# Shaping a minibinder against a DUF4309 protein

A lone tryptophan sits on a helix beside the strands that form much of this binding site. It belongs to our target, the DUF4309 domain-containing protein from Aneurinibacillus aneurinilyticus. Facing it is a 69-residue minibinder with two helices.

Target sequence: MKKSKNLLYLFAATALITPAISPIATHNVEAATIQKQAPYISKDLLDLAKKGYLKGASTVYKIGTQYKTVKKYLTGKKIHGSEHTNSFVIGKTMIGFASRQFEKVYSTDKIITLSVEKPYVSADTVKKALGKPYKEDIYANGKAYRLIYLTGNQYVFIDGNFEYKTVNISVIDKKSWDMIP

Starting binder: SEEERKKRREEMKKVMEEAMKKYMEAKKKLEESESDEDSDSSDSDEELYEEALAKLMQYLLLYSDFFKD

This is the structural model for those sequences.
Amino acid sequence: MKKSKNLLYLFAATALITPAISPIATHNVEAATIQKQAPYISKDLLDLAKKGYLKGASTVYKIGTQYKTVKKYLTGKKIHGSEHTNSFVIGKTMIGFASRQFEKVYSTDKIITLSVEKPYVSADTVKKALGKPYKEDIYANGKAYRLIYLTGNQYVFIDGNFEYKTVNISVIDKKSWDMIP
Amino acid sequence: SEEERKKRREEMKKVMEEAMKKYMEAKKKLEESESDEDSDSSDSDEELYEEALAKLMQYLLLYSDFFKD
Repeated sequence: MKKSKNLLYLFAATALITPAISPIATHNVEAATIQKQAPYISKDLLDLAKKGYLKGASTVYKIGTQYKTVKKYLTGKKIHGSEHTNSFVIGKTMIGFASRQFEKVYSTDKIITLSVEKPYVSADTVKKALGKPYKEDIYANGKAYRLIYLTGNQYVFIDGNFEYKTVNISVIDKKSWDMIP
Repeated sequence: SEEERKKRREEMKKVMEEAMKKYMEAKKKLEESESDEDSDSSDSDEELYEEALAKLMQYLLLYSDFFKD
């Protein structure tokens, strides 16, 4: 008699705990983050990206700028090589050049990516500000998203991660990106 | 095949999640170092953060091809 009553009570308590995890915890974090203004996610983000600029980045240089133009600004900084780009980091901004050789940037190499890290905003907040994305993906069990916008000759990637409380915003030369195999 | 694409997509999601975890660890360490008034290690913590940030951003760039489909 006592065992069966205790088991039913424990089971009901466990079931109540499960629903309380999803909506309240998620809303609490999002509500706190969303109530702050997100000036880096506004309509002019796409307008500037169309011109090749990344709003809120620690650089005034745009997609297509040659390394020789910015070399003085990047002198002494580490080159971060990858399969497709050689990149420099300034604060929370990354400037990526088209790669011809791992960890070497030539005078005529052009900026093909600009990326910046900013505080998290939800996918819904981004879509309210920027409209319908060209593509959308949700991953990491719903805790991360990618929104892709296309404006002029640029992609704009917005990669949010709710758990880590960041969003990464990138402006990418569409032609260079589409040529990657 | 469709099954091979799913398996590769899952592996790439794991790589991106690991890169994000390393990035957040480096960021947290940097923030702790900056709040320590007597810290002289903030320059090395900035280099760790910079490398982790660059790798994360480059992984996001590299793996977005699989999100096109």

Every structure and outcome here comes from computation, with nothing measured at the bench. Each trial is compared with the parent sequence, meaning the best design so far.

## Trial 1: F67Y

Does F67Y make the binder more or less sticky?

Result: Neither; it is predicted to be about equally sticky.

In the binder's tail loop, Phe67 rests against target Asp137 and Arg146. Tyrosine keeps both, reaches target Ile148 and adds hydrogen bonds to Lys135 and Asp137, while binder Ser64 loses target Trp177. The extra bonds bring no net benefit, so the parent sequence stays.

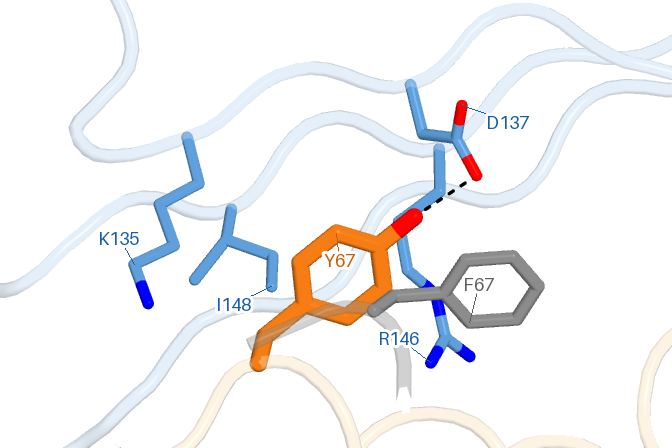
F67Y near target Lys135, Asp137 and Arg146, with the old side chain gray, the new one orange and target residues blue. In every panel, a dashed line is a polar contact in that particular model; some don't hold up in repeat predictions, and the text doesn't count them.

## Trial 2: L62R

How does L62R affect affinity?

Result: There is no discernible effect on predicted affinity.

Leu62, on binder helix 2, only grazes target Glu83, His84 and Trp177. Arginine forms a salt bridge with Glu83 and leans on His84. Competition from water may limit that bridge's value, and leucine stays.

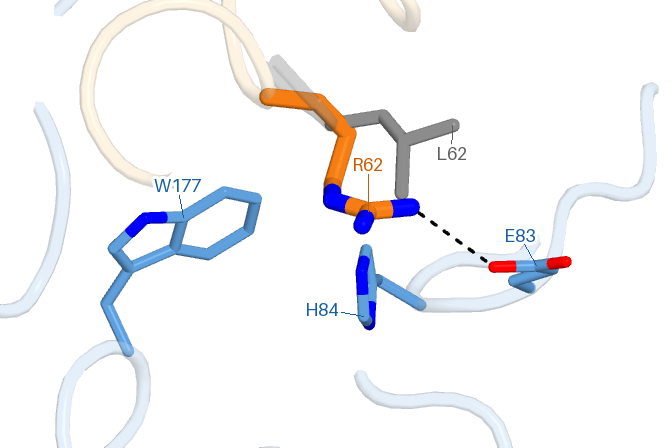
L62R beside target Glu83, His84 and Trp177.

## Trial 3: Q58H

What is the call on Q58H: keep, cut or indifferent?

Result: Cut; modelled binding worsens.

Gln58, on binder helix 2, hydrogen-bonds to the target's His80 backbone and Ser87 while touching Ser82 and Met94. Histidine keeps only Ser82, now with a hydrogen bond. Its rigid ring probably cannot span the partners that glutamine's flexible arm reaches.

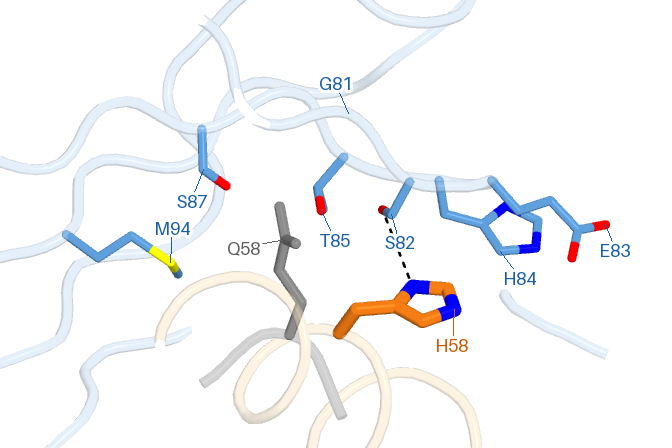
Q58H among target Ser82, Ser87 and Met94.

## Trial 4: A54M

Where does A54M land relative to the parent sequence?

Result: Far below it in predicted binding.

Ala54, on binder helix 2, sits against target His80. The methionine variant has no reliable bound structure, so its contacts are unknown. A plausible reading is that the longer side chain does not fit. Alanine stays.

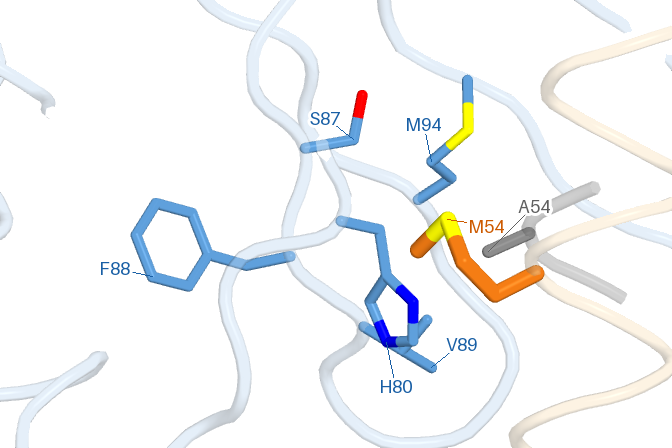
A54M with target His80, Val89 and Met94.

## Trial 5: F67R

Does the F67R variant gain or lose affinity?

Result: Neither; computed affinity is essentially unchanged.

Arginine leaves phenylalanine's target partners, Asp137 and Arg146, for Trp177 and Ile180, bonding to the latter's backbone. The binder gains backbone hydrogen bonds elsewhere, but its Asp65 approaches the like-charged target Asp137. These effects may cancel, and the substitution is dropped.

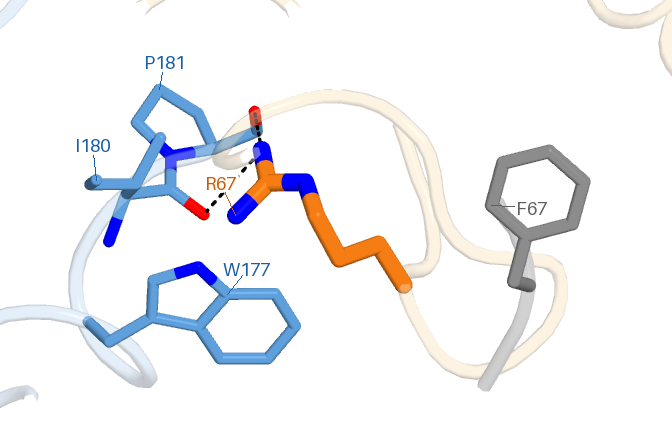
F67R near target Trp177 and Ile180, with the old binder laid onto the new pose.

## Trial 6: S64L

Should we welcome S64L or worry about it?

Result: Neither; it seems to leave predicted binding alone.

Ser64, in the binder's tail, touches target Phe157 and Trp177. Leucine contacts target Arg146 instead, apparently an even trade, so the parent sequence stands.

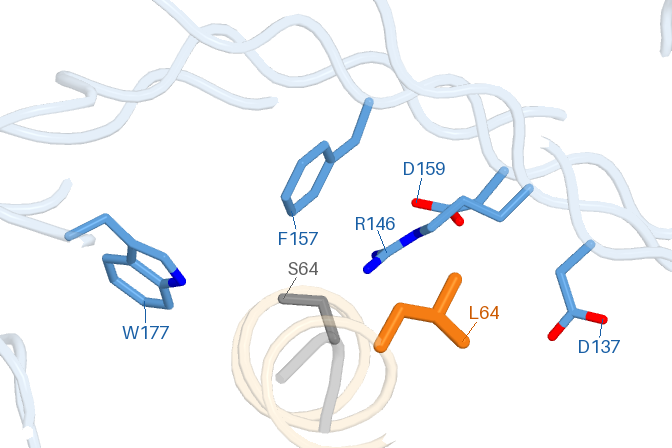
S64L among target Arg146, Phe157 and Trp177.

## Trial 7: K13M, Q58Y, L61V

Do K13M, Q58Y and L61V make the binder more or less sticky?

Result: Less sticky, by prediction, so none is kept.

On binder helix 1, Met13 touches target Tyr139 as lysine does. On helix 2, Tyr58 forfeits glutamine's hydrogen bonds, and the shorter Val61 keeps target Trp177 but loses Thr113 and Ile172. Either loss could matter; this trial cannot separate them.

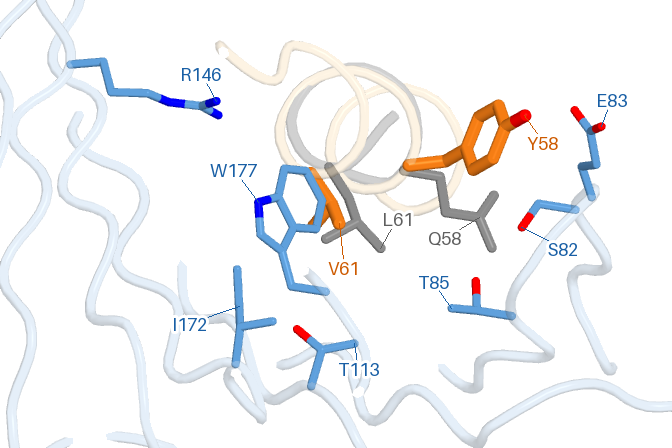
Q58Y and L61V with target Ser82, Thr113, Ile172 and Trp177.

## Trial 8: K21M, K27D, E50S, F67Q

What do K21M, K27D, E50S and F67Q do to affinity?

Result: Predicted affinity decreases, and all four are dropped.

On binder helix 1, position 21 remains marginal, while Asp27 loses lysine's salt bridge to target Glu117. Binder Ser50, on helix 2, loses glutamate's hydrogen bond to target His80, and binder Gln67 trades target Asp137 for a backbone bond with Lys135. Putting an acid near target Glu117 is a reasonable but unproven suspect.

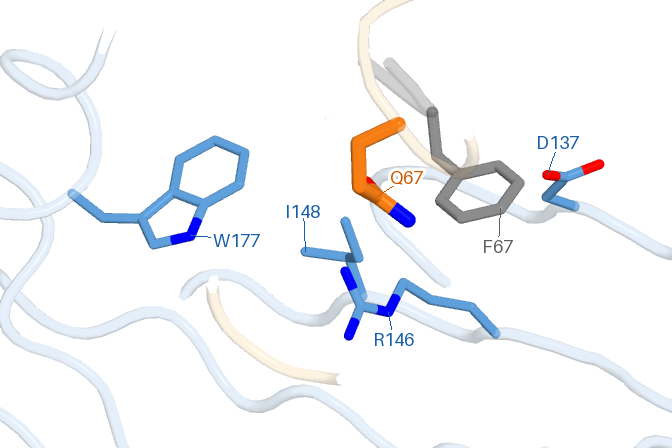
F67Q near target Asp137, Arg146 and Ile148.

## Trial 9: Y49M

Is Y49M one to keep, cut or shrug at?

Result: Keep; predicted binding improves.

Tyr49, on binder helix 2, hydrogen-bonds to target Glu117, whereas methionine merely brushes target Lys92. The contacts do not explain the gain. Met49 enters the parent sequence.

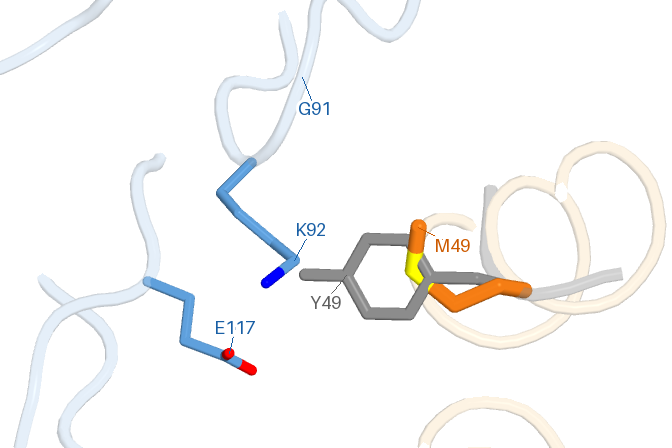
Y49M beside target Gly91, Lys92 and Glu117.

## Trial 10: K13E, L61I, F67L

Where does the variant with K13E, L61I and F67L land?

Result: Above the parent sequence in modelled binding, so all three carry forward.

Binder Glu13 meets target Tyr139, where the parent's lysine has no steady contact. Binder Ile61 keeps target Thr113 and Ile172, exchanges Phe157 for Ser170 and forms a backbone hydrogen bond with Trp177. Binder Leu67 leaves target Asp137 and adds Tyr134, Phe157 and Trp177, aromatic neighbors that should suit a nonpolar side chain. Binder Arg9 also gains a salt bridge to target Asp137. The credit belongs to the set.

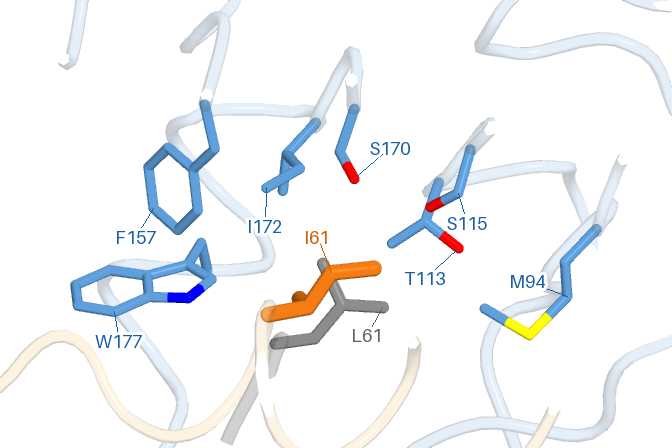
L61I among target Thr113, Ser170, Ile172 and Trp177.

## Trial 11: E13F, Y23N, D65F, F66M

With E13F, Y23N, D65F and F66M, is affinity gained or lost?

Result: A great deal of predicted affinity is lost, and the set is discarded.

Binder Phe13 still touches target Tyr139, and binder Phe65 newly reaches target Trp177 and Ile180. However, Asn23 on binder helix 1 loses tyrosine's hydrogen bond to target Glu117. In the tail, Met66 gives up phenylalanine's hold on target Lys135, Asp137, Arg146 and Ile148. Removing two engaged rings probably outweighs adding rings elsewhere.

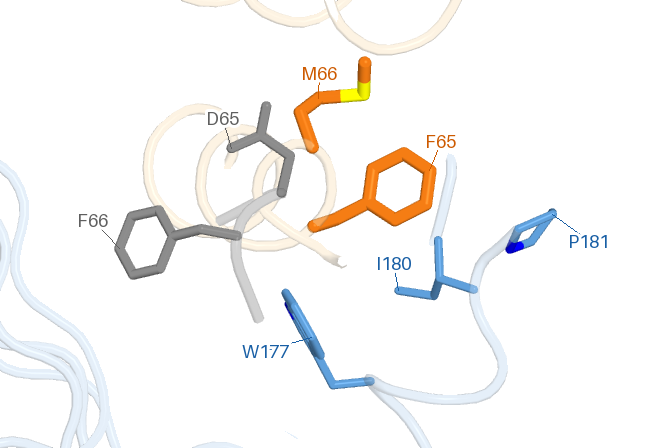
F66M and D65F with target Trp177 and Ile180, the old binder laid onto the new pose.

## Trial 12: R5N, K21Q, E50K

Are R5N, K21Q and E50K cause for hope or concern?

Result: Neither; computed binding holds about steady.

Binder positions 5 and 21, on helix 1, make little or no target contact either way. Binder Lys50 touches target Val89 just as glutamate does, suggesting that charge matters little here. The parent sequence stays.

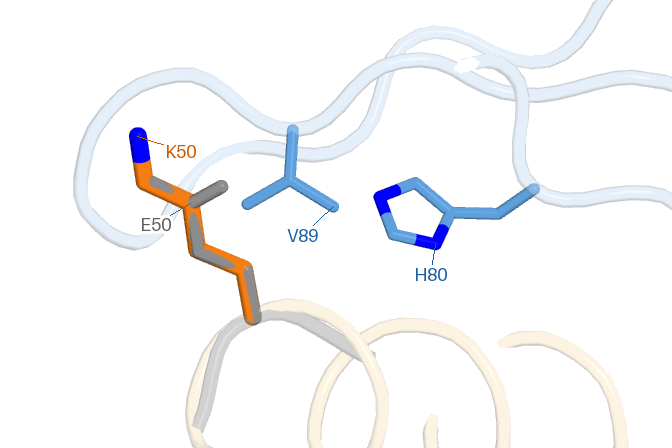
E50K beside target His80 and Val89.

## Trial 13: E13K, M49Y, L67F

Is the binder more or less sticky with E13K, M49Y and L67F?

Result: It is predicted to be less sticky.

These reversions restore the starting binder except for Ile61, and the pose shifts. Binder Lys13 loses target Tyr139, while binder Phe67 leaves the hydrophobic patch for target Asp137 and Arg146. Binder Tyr49 regains its bond to target Glu117. Ile61 alone apparently cannot supply the earlier gains, and the parent sequence stands.

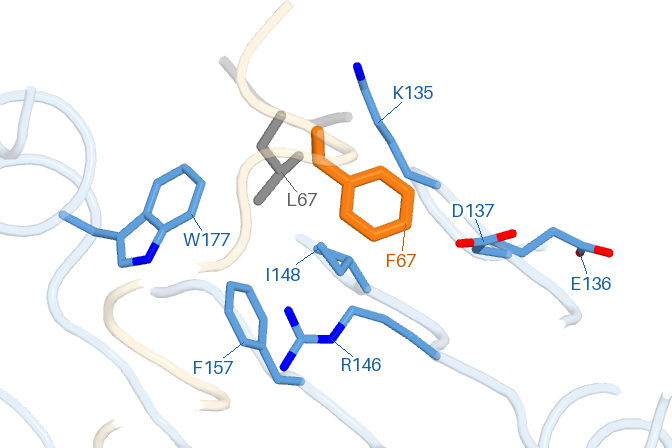
L67F among target Asp137, Arg146, Ile148 and Phe157.

## Trial 14: E50R, A54M, Q58E, L60A

How do E50R, A54M, Q58E and L60A affect affinity?

Result: Predicted affinity falls sharply, and none is kept.

No trustworthy bound structure emerges. All four lie on binder helix 2, where the parent's Leu60 rests against target Asp159 and Asn168. Alanine would shrink that footprint, and glutamate at 58 lacks glutamine's side-chain hydrogen bond donor. A54M, very damaging alone, may be enough to explain the drop.

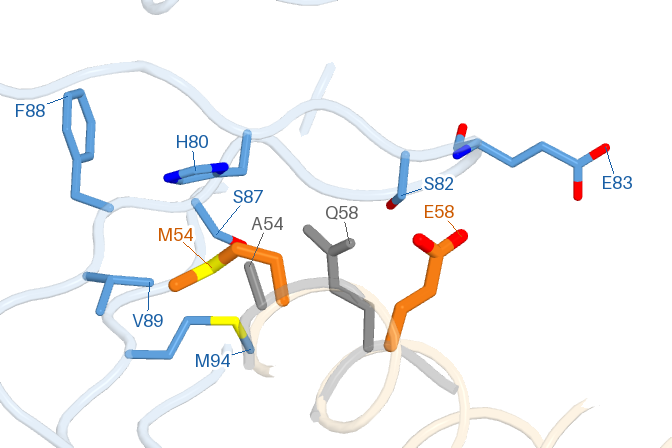
Q58E and A54M near target His80, Ser87 and Met94, with the variant laid onto the earlier design's pose.

## Trial 15: M20F, S42I, L62F, S64L

What is the call on M20F, S42I, L62F and S64L?

Result: Keep all four; modelled binding improves.

On binder helix 1, Phe20 retains target Asn161 and Tyr164. On helix 2, position 42 stays out of contact, while Phe62 turns a glancing touch into packing against target His84, Thr85, Thr113, Trp177 and Ile180. Binder Leu64 keeps target Arg146 and trades Phe157 and Trp177 for Tyr139. The broad ring at 62 is an attractive explanation, especially as S64L alone is neutral in the starting binder, but no variant isolates it.

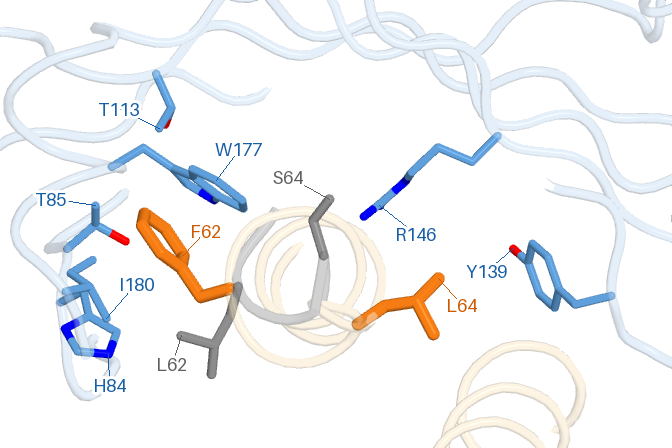
L62F and S64L with target His84, Tyr139, Arg146 and Trp177.

## The final design

The variant from trial 15 is the overall best, with far better predicted binding than the start. It carries K13E, M20F, S42I, Y49M, L61I, L62F, S64L and F67L.

Final binder: SEEERKKRREEMEKVMEEAFKKYMEAKKKLEESESDEDSDSIDSDEELMEEALAKLMQYLIFYLDFLKD

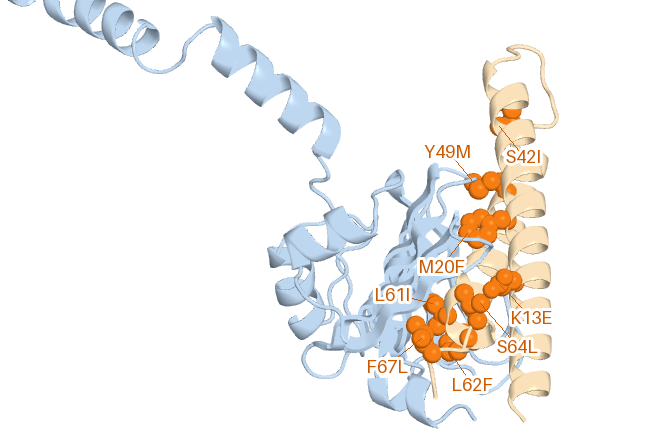
The whole final complex, with the target pale blue, the binder pale orange and side chains that differ from the start as orange spheres.

## What this target wants

The predictions favor a closely fitted, mostly nonpolar face on binder helix 2: small Ala54, then Met57, Leu60 and Ile61 against the target's strands, and aromatic Phe62 reaching target Trp177. Within that face, binder Gln58 supplies an amide for target His80 and Ser87. Methionine is preferred to tyrosine at binder position 49, for unclear reasons.

On binder helix 1, the favored design sets Glu13 against target Tyr139 and Phe20 against target Tyr164, with Tyr23 and Lys27 as polar partners for target Glu117. In the binder's tail, hydrophobic Phe66 and Leu67 cover the region around target Asp137 and Ile148. Several of these preferences rest on grouped substitutions.

The predictions argue against methionine at binder position 54 and replacing Gln58 with a ring. Less directly, they discourage valine at 61, an acid at 27, and removing the rings at 23 and 66. Extra polar contacts at 62 or 67 bring no predicted gain by themselves.